Biochemist: Which surface of the target does this nanobody cover?

Structural biologist: A mostly helical patch on the CRISPR-associated endonuclease Cas2 from Pseudomonadota. All structures and outcomes here are computed, and none is confirmed by experiment.

Biochemist: Here are the sequences, numbered sequentially along each chain rather than by an antibody scheme.

Target: MAALLVTYDLNSPGQRHADLLEFLKKTFAWAKLSESSYAISTNKTPAQVFAQLKPYIDKNDQIYVLTLNRPYIGQGKKAVNDWLEQHL

Starting nanobody: QVQLVESGGGLVQSGDSLRLSCTASGRTFNLLIMGWYRQAPGKRRELVADILTDGSTVYADSVKGRFTISRDNTKDTVYLQMNSLKPEDTAVYYCNAWDLRTREQYWGKGTQVTVSS

Here is the predicted structure of the unmutated complex.
Amino acid sequence: MAALLVTYDLNSPGQRHADLLEFLKKTFAWAKLSESSYAISTNKTPAQVFAQLKPYIDKNDQIYVLTLNRPYIGQGKKAVNDWLEQHL
Amino acid sequence: QVQLVESGGGLVQSGDSLRLSCTASGRTFNLLIMGWYRQAPGKRRELVADILTDGSTVYADSVKGRFTISRDNTKDTVYLQMNSLKPEDTAVYYCNAWDLRTREQYWGKGTQVTVSS
Repeated sequence: MAALLVTYDLNSPGQRHADLLEFLKKTFAWAKLSESSYAISTNKTPAQVFAQLKPYIDKNDQIYVLTLNRPYIGQGKKAVNDWLEQHL
Repeated sequence: QVQLVESGGGLVQSGDSLRLSCTASGRTFNLLIMGWYRQAPGKRRELVADILTDGSTVYADSVKGRFTISRDNTKDTVYLQMNSLKPEDTAVYYCNAWDLRTREQYWGKGTQVTVSS
């Protein structure tokens, strides 16, 4: 299992944003880092996760899937901090 | 630009096999990540299978063990072998290409697959 960051900026998000989030939350263990950034736990590679995300994105969108590794540092909600300690 | 032409769809019965093909033109095929996606009526388009430029594959859980994606770089073609078809596999199947160099995505027009019980 690895932790990946899914971070995005969707042009004209609306329903596509809701659908993307529904997919991520249904498919993976997750933590919300921001409205547009989610950490997920998976044994899939960034390329494999990106393949699943293609139906939700258009050519003008920005989206990246990045591997998360220690060390890290940050400030946030306890639940998010606990999630990061557990899955990184 | 990349043009994608799907073929091989049709009406079959539950338990049958079907093979889809998608031929790409307009760009160097070996730089394309190729894939198959499907959309059933009233549902979102979803991944079926993806094949990367190094030949590694990704499958949706619902098709693992029944479907096989493959590519032939000499014919600029990606295939989807669909075995043990179920009524739930009924959908329009779309070919997808992702160009690694330009970061552009291309979709085919789709081919209908209908599986009767």

How do they meet?

Structural biologist: The target's Lys54 is central, forming a salt bridge with the binder's Asp50 and a hydrogen bond with its Asn96. The binder's Trp98 rests against target Phe50 and Lys54, while its framework residues Tyr37 and Leu47 cover the helix around Ala51. Each candidate is compared with the parent, the best design so far.

Biochemist: What does V58I do in CDR2?

Structural biologist: It is predicted to be tolerated, with no real change. The binder's valine touches target Gln48, and the larger isoleucine also reaches Ala47 and Ala51. That extra coverage brings no clear gain, so the parent stays.

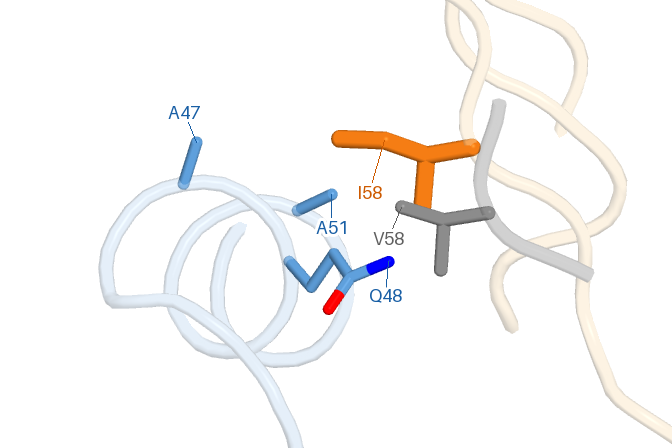
V58I beside target Ala47, Gln48 and Ala51, with the old side chain gray, the new one orange and target residues blue. Throughout, dashed lines are the polar contacts of just the one model drawn; the description keeps to bonds found in a majority of the models.

Biochemist: And R103Y, in CDR3?

Structural biologist: It scores far below the parent. The binder's arginine only grazes target Tyr64, and with tyrosine the nanobody cannot be placed reliably. So faint a contact does not explain the loss.

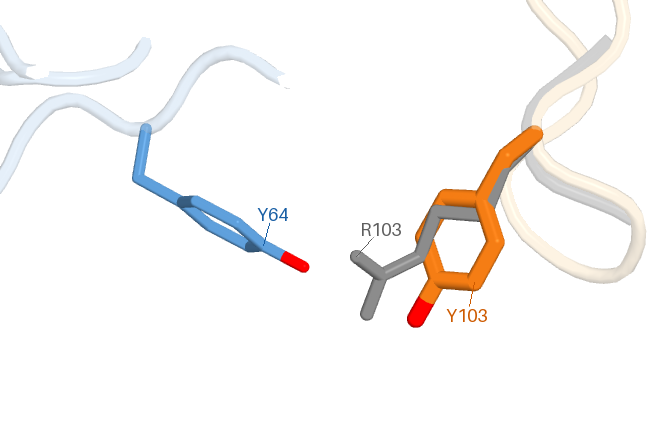
R103Y laid onto the parent's pose, with target Tyr64.

Biochemist: What about W98Y+L100E+E104D, all in CDR3?

Structural biologist: The modelled interface improves, making this the parent. The binder's Tyr98 keeps the tryptophan's contacts with target Phe50 and Lys54, and neither residue at 100 holds a steady contact. Its Asp104 forms a salt bridge with Lys59, in a target loop, where glutamate had no lasting partner. That pairing may help, but the replacements arrive together and share the credit.

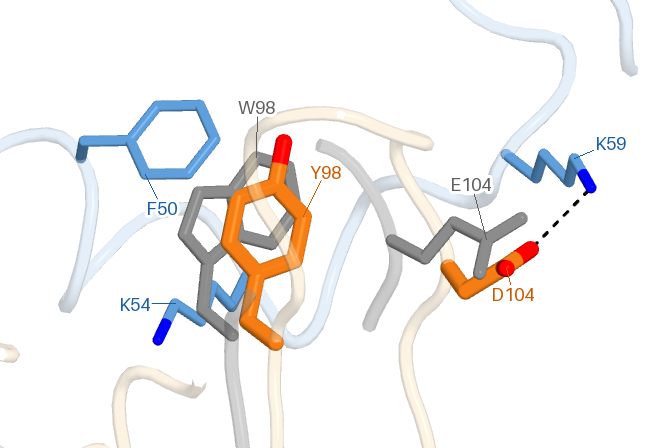
W98Y and E104D with target Phe50, Lys54 and Lys59.

Biochemist: How does R103Y fare on this parent?

Structural biologist: Predicted affinity is higher, and the tyrosine is carried forward. The binder's arginine brushes target Lys59, Asp61 and Gln62, whereas the ring settles against Lys59. Perhaps a neutral neighbor suits that lysine once the binder's Asp104 engages it. The same replacement can have opposite effects in different backgrounds.

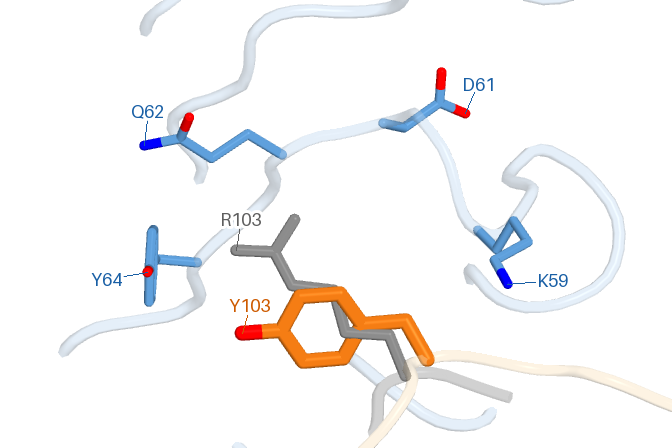
R103Y with target Lys59, Asp61, Gln62 and Tyr64.

Biochemist: What follows from I33L+D50Q, in CDR1 and CDR2?

Structural biologist: The modelled interface deteriorates sharply, leaving no dependable binding position. In the parent, the binder's Ile33 skims target Lys54, while its Asp50 touches Ala51 and pairs with Lys54. Neutral glutamine cannot form that salt bridge, a plausible cause, though the leucine may contribute.

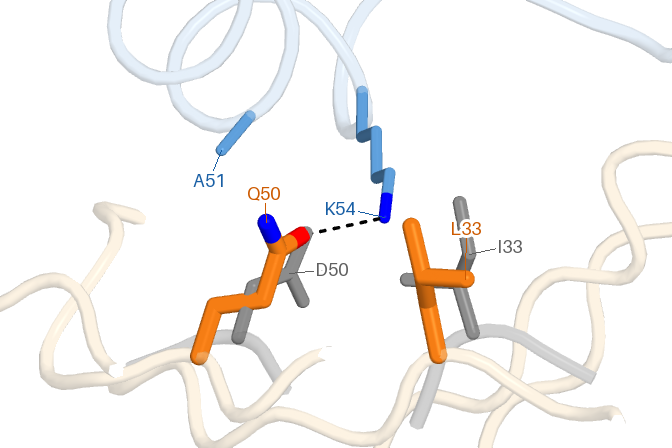
D50Q and I33L with target Ala51 and Lys54.

Biochemist: And Y98F, which removes a hydroxyl?

Structural biologist: It is predicted to be very damaging. Either ring lies against target Phe50 and Lys54, but the binder's Tyr103 now loses Lys59. The hydroxyl may help position CDR3, although it shows no hydrogen bond to the target.

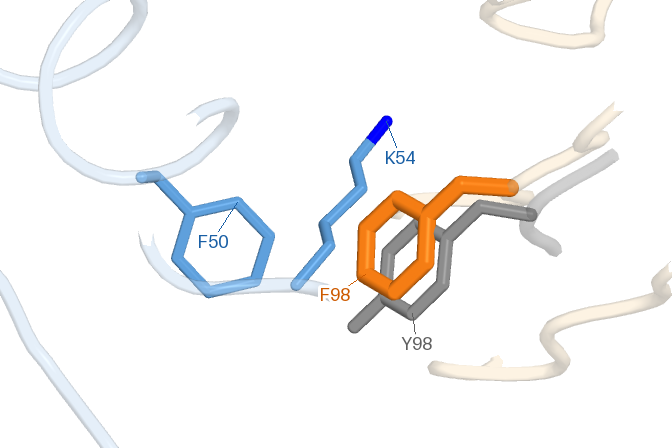
Y98F with target Phe50 and Lys54.

Biochemist: What happens with I33Q+V58I?

Structural biologist: This candidate scores above the parent and replaces it. The binder's Gln33 hydrogen-bonds to target Lys54, which isoleucine scarcely reached, and its Ile58 extends from Gln48 to Ala47 and Ala51. Elsewhere, its Asp104 gains close contact with target Lys59, and its Trp107 with Pro55. V58I made little difference earlier, which hints at the glutamine, but I33Q is never tested alone.

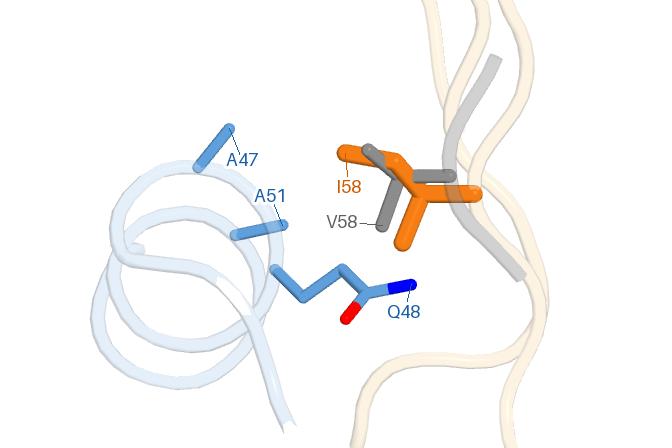
V58I with target Ala47, Gln48 and Ala51.

Biochemist: How about Y98F+D104S?

Structural biologist: Predicted affinity is much lower. The binder's Phe98 still meets target Phe50 and Lys54, but its uncharged Ser104 gives up the salt bridge to Lys59. The binder's Asp50, Tyr103 and Trp107 also slip away from target Ala51, Lys59 and Pro55, respectively. Since Y98F was harmful alone, the serine's share is uncertain.

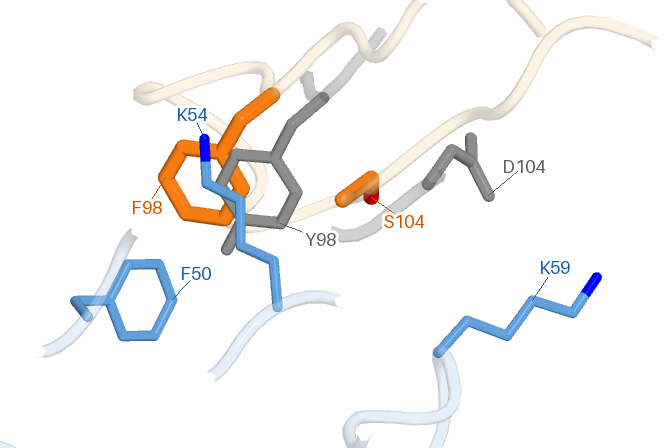
Y98F and D104S with target Phe50, Lys54 and Lys59.

Biochemist: And D50T+Y98H+Y103S?

Structural biologist: It scores far below the parent, and no trustworthy arrangement emerges. Threonine removes the charge facing target Lys54, histidine offers a smaller, more polar ring to Phe50, and serine replaces the ring beside Lys59. Their effects cannot be separated.

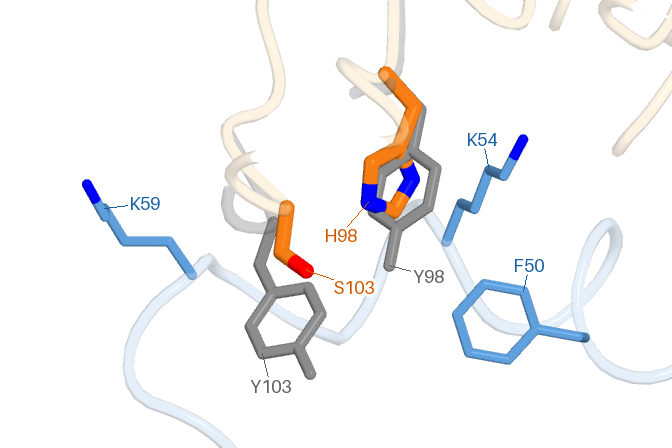
Y98H and Y103S laid onto the parent's pose, with target Phe50, Lys54 and Lys59.

Biochemist: What does a negative charge do in Y103D?

Structural biologist: The modelled interface deteriorates. The binder's aspartate only brushes target Lys59, where tyrosine made firm contact, although its Thr102 gains a backbone hydrogen bond to that lysine. An opposite charge nearby does not guarantee a salt bridge.

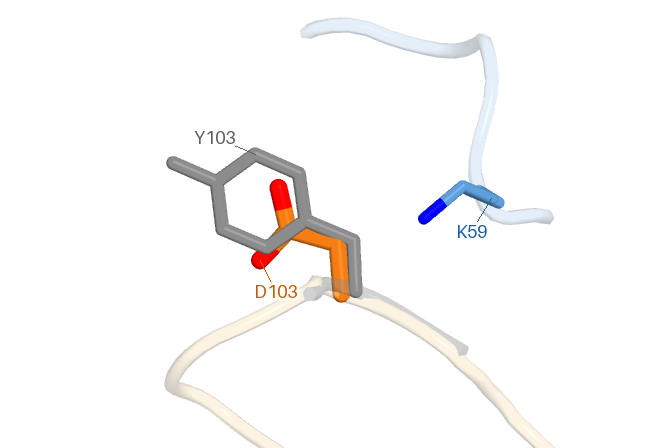
Y103D with target Lys59.

Biochemist: What about restoring starting residues with Q33I+Y103R+D104E?

Structural biologist: That is predicted to be severely damaging. The binder's Ile33 cannot hydrogen-bond to target Lys54, its Arg103 leaves Lys59 to graze Tyr64, and its Glu104 hardly meets Lys59. Its Asp50 and Trp107 also lose target Ala51 and Pro55. Weakening the hold on both lysines probably contributes.

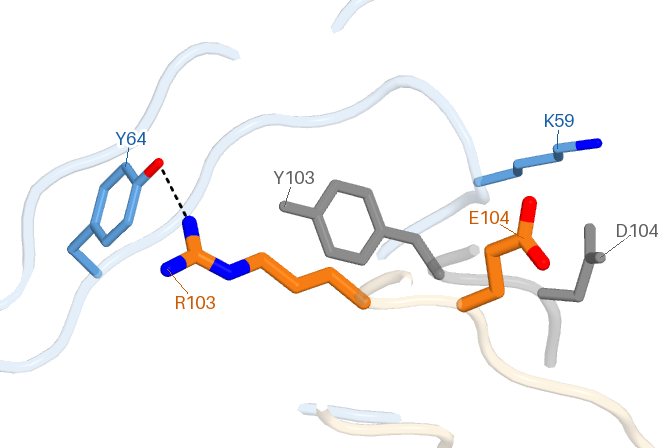
D104E and Y103R with target Lys59 and Tyr64.

Biochemist: And Q33I+I58V+R101E?

Structural biologist: Predicted affinity is lower. The hydrogen bond from binder position 33 to target Lys54 disappears, and the binder's Val58 retains Gln48 but loses both alanines. CDR3 position 101 has no steady contact with either charge. The result fits a benefit from I33Q+V58I, though an indirect effect of the glutamate remains possible.

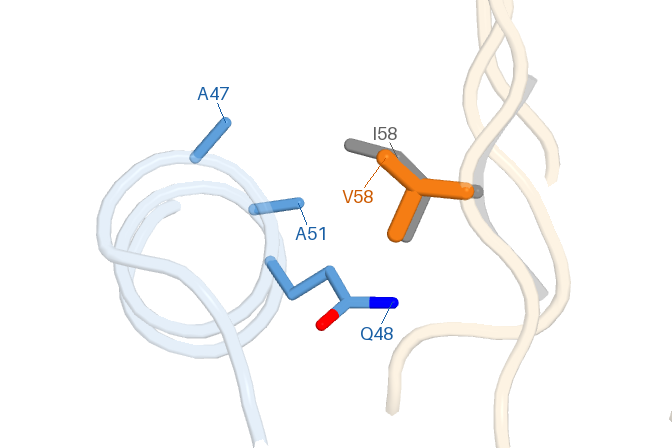
I58V with target Ala47, Gln48 and Ala51.

Biochemist: What comes of Y103P?

Structural biologist: The candidate scores below the parent. Proline makes only glancing contact with target Lys59, and the binder's neighboring Asp104 loses both its close contact and its salt bridge there. Proline restricts the backbone, so it may pull the aspartate out of position.

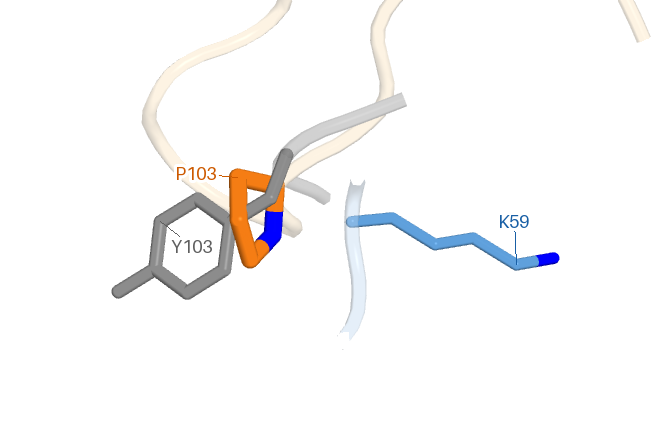
Y103P with target Lys59.

Biochemist: How does D50I+D104R fare?

Structural biologist: The modelled interface deteriorates greatly. The binder's Ile50 still touches target Ala51 but cannot pair with Lys54, and its Arg104 puts a positive charge against Lys59. A new contact between binder Arg45 and target Pro55 does not compensate. Lost attraction and added repulsion probably both count.

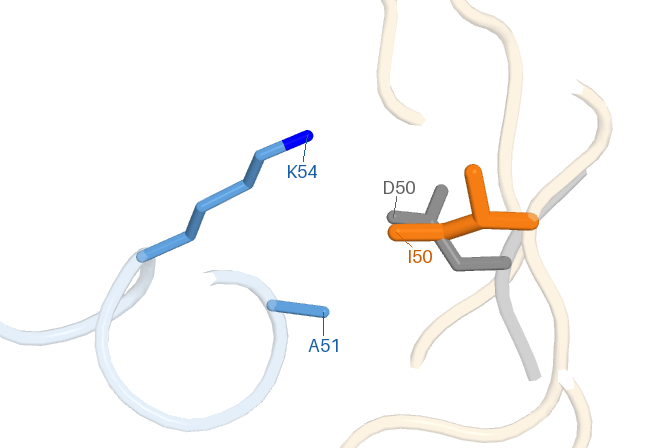
D50I with target Ala51 and Lys54.

Biochemist: What does Y98F alone do on the present parent?

Structural biologist: Predicted affinity is lower, though the drop is smaller than before. The binder's ring still touches target Phe50 and Lys54, so the contacts do not explain the preference for tyrosine.

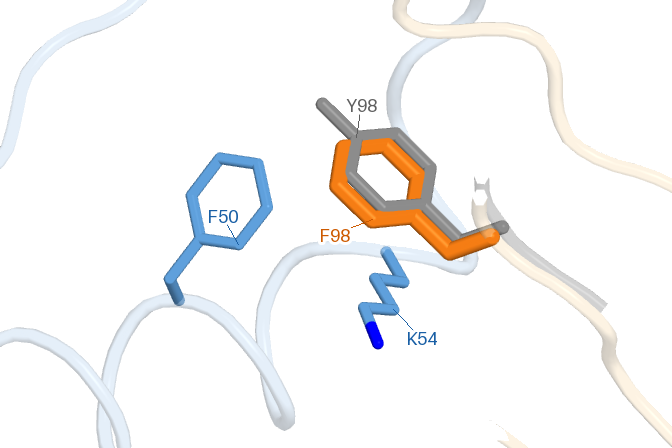
Y98F with target Phe50 and Lys54.

Biochemist: And Y103A?

Structural biologist: It is predicted to be tolerated, scoring about level with the parent, which stays. Alanine keeps the contact with target Lys59, so the ring appears dispensable here. Given the results with aspartate and proline, what seems to matter is a neutral residue that leaves the loop's shape intact.

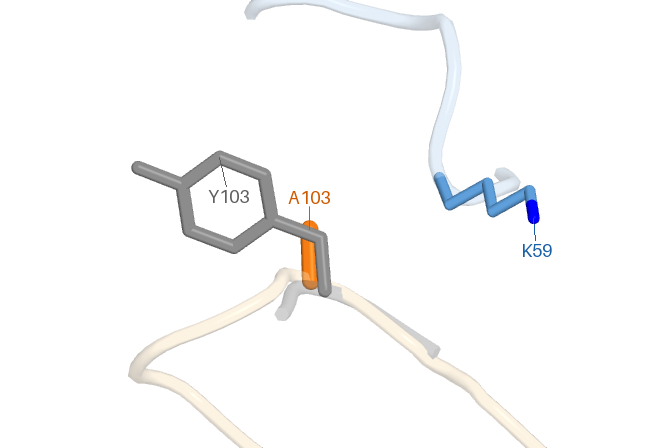
Y103A with target Lys59.

Biochemist: What about Y98W+D104E?

Structural biologist: It scores far below the parent. The binder's tryptophan keeps target Phe50 and Lys54, but its longer glutamate finds no steady partner. Its Gln33 loses the hydrogen bond to target Lys54, its Tyr103 leaves Lys59, and Arg45 takes over from Trp107 at target Pro55. Preserving ring character and charge is not enough, though neither replacement is isolated.

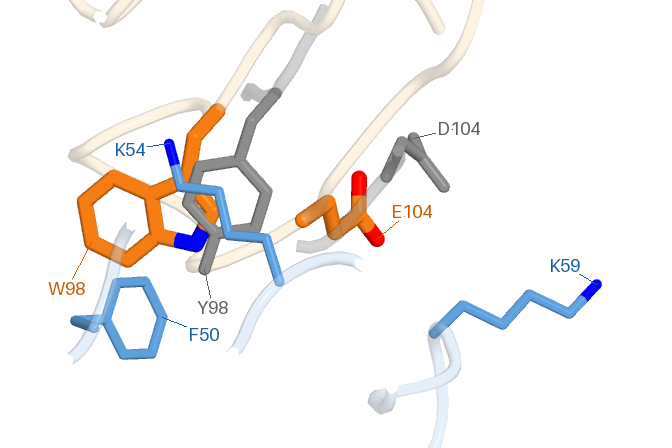
Y98W and D104E with target Phe50, Lys54 and Lys59.

Biochemist: Which design comes out best overall?

Structural biologist: The one carrying I33Q+V58I+W98Y+L100E+R103Y+E104D. It scores far above the start, with a confidently predicted interface.

Its sequence: QVQLVESGGGLVQSGDSLRLSCTASGRTFNLLQMGWYRQAPGKRRELVADILTDGSTIYADSVKGRFTISRDNTKDTVYLQMNSLKPEDTAVYYCNAYDERTYDQYWGKGTQVTVSS

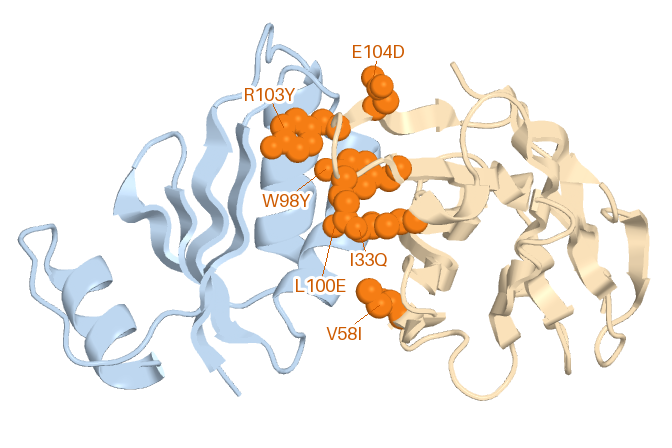
The final complex, with the target pale blue, the binder pale orange and side chains that differ from the start as orange spheres.

Biochemist: So what does this target want from a binder?

Structural biologist: The predictions favor polar and acidic partners for its lysines, set among nonpolar contacts. Target Lys54 takes a salt bridge from binder Asp50 and a hydrogen bond from Gln33, with Tyr98 lying against it and Phe50. Target Lys59 pairs with a short acid, binder Asp104, beside tyrosine or alanine at 103.

The binder's Tyr37, Leu47, Ile58 and Trp107 cover the target helix from Ala47 to Pro55, and its Gln105 hydrogen-bonds to the target backbone. At the rim, binder Arg44 pairs with target Glu22, despite nearby Lys26, and binder Asp61 with target Lys44. Of these supporting positions, only 58 is varied, and valine does about as well in the starting design.

The predictions argue against phenylalanine at binder position 98 and aspartate or proline at 103. On evidence from combined replacements, they also disfavor removing the charge at 50, or lengthening, neutralizing or reversing the acid at 104.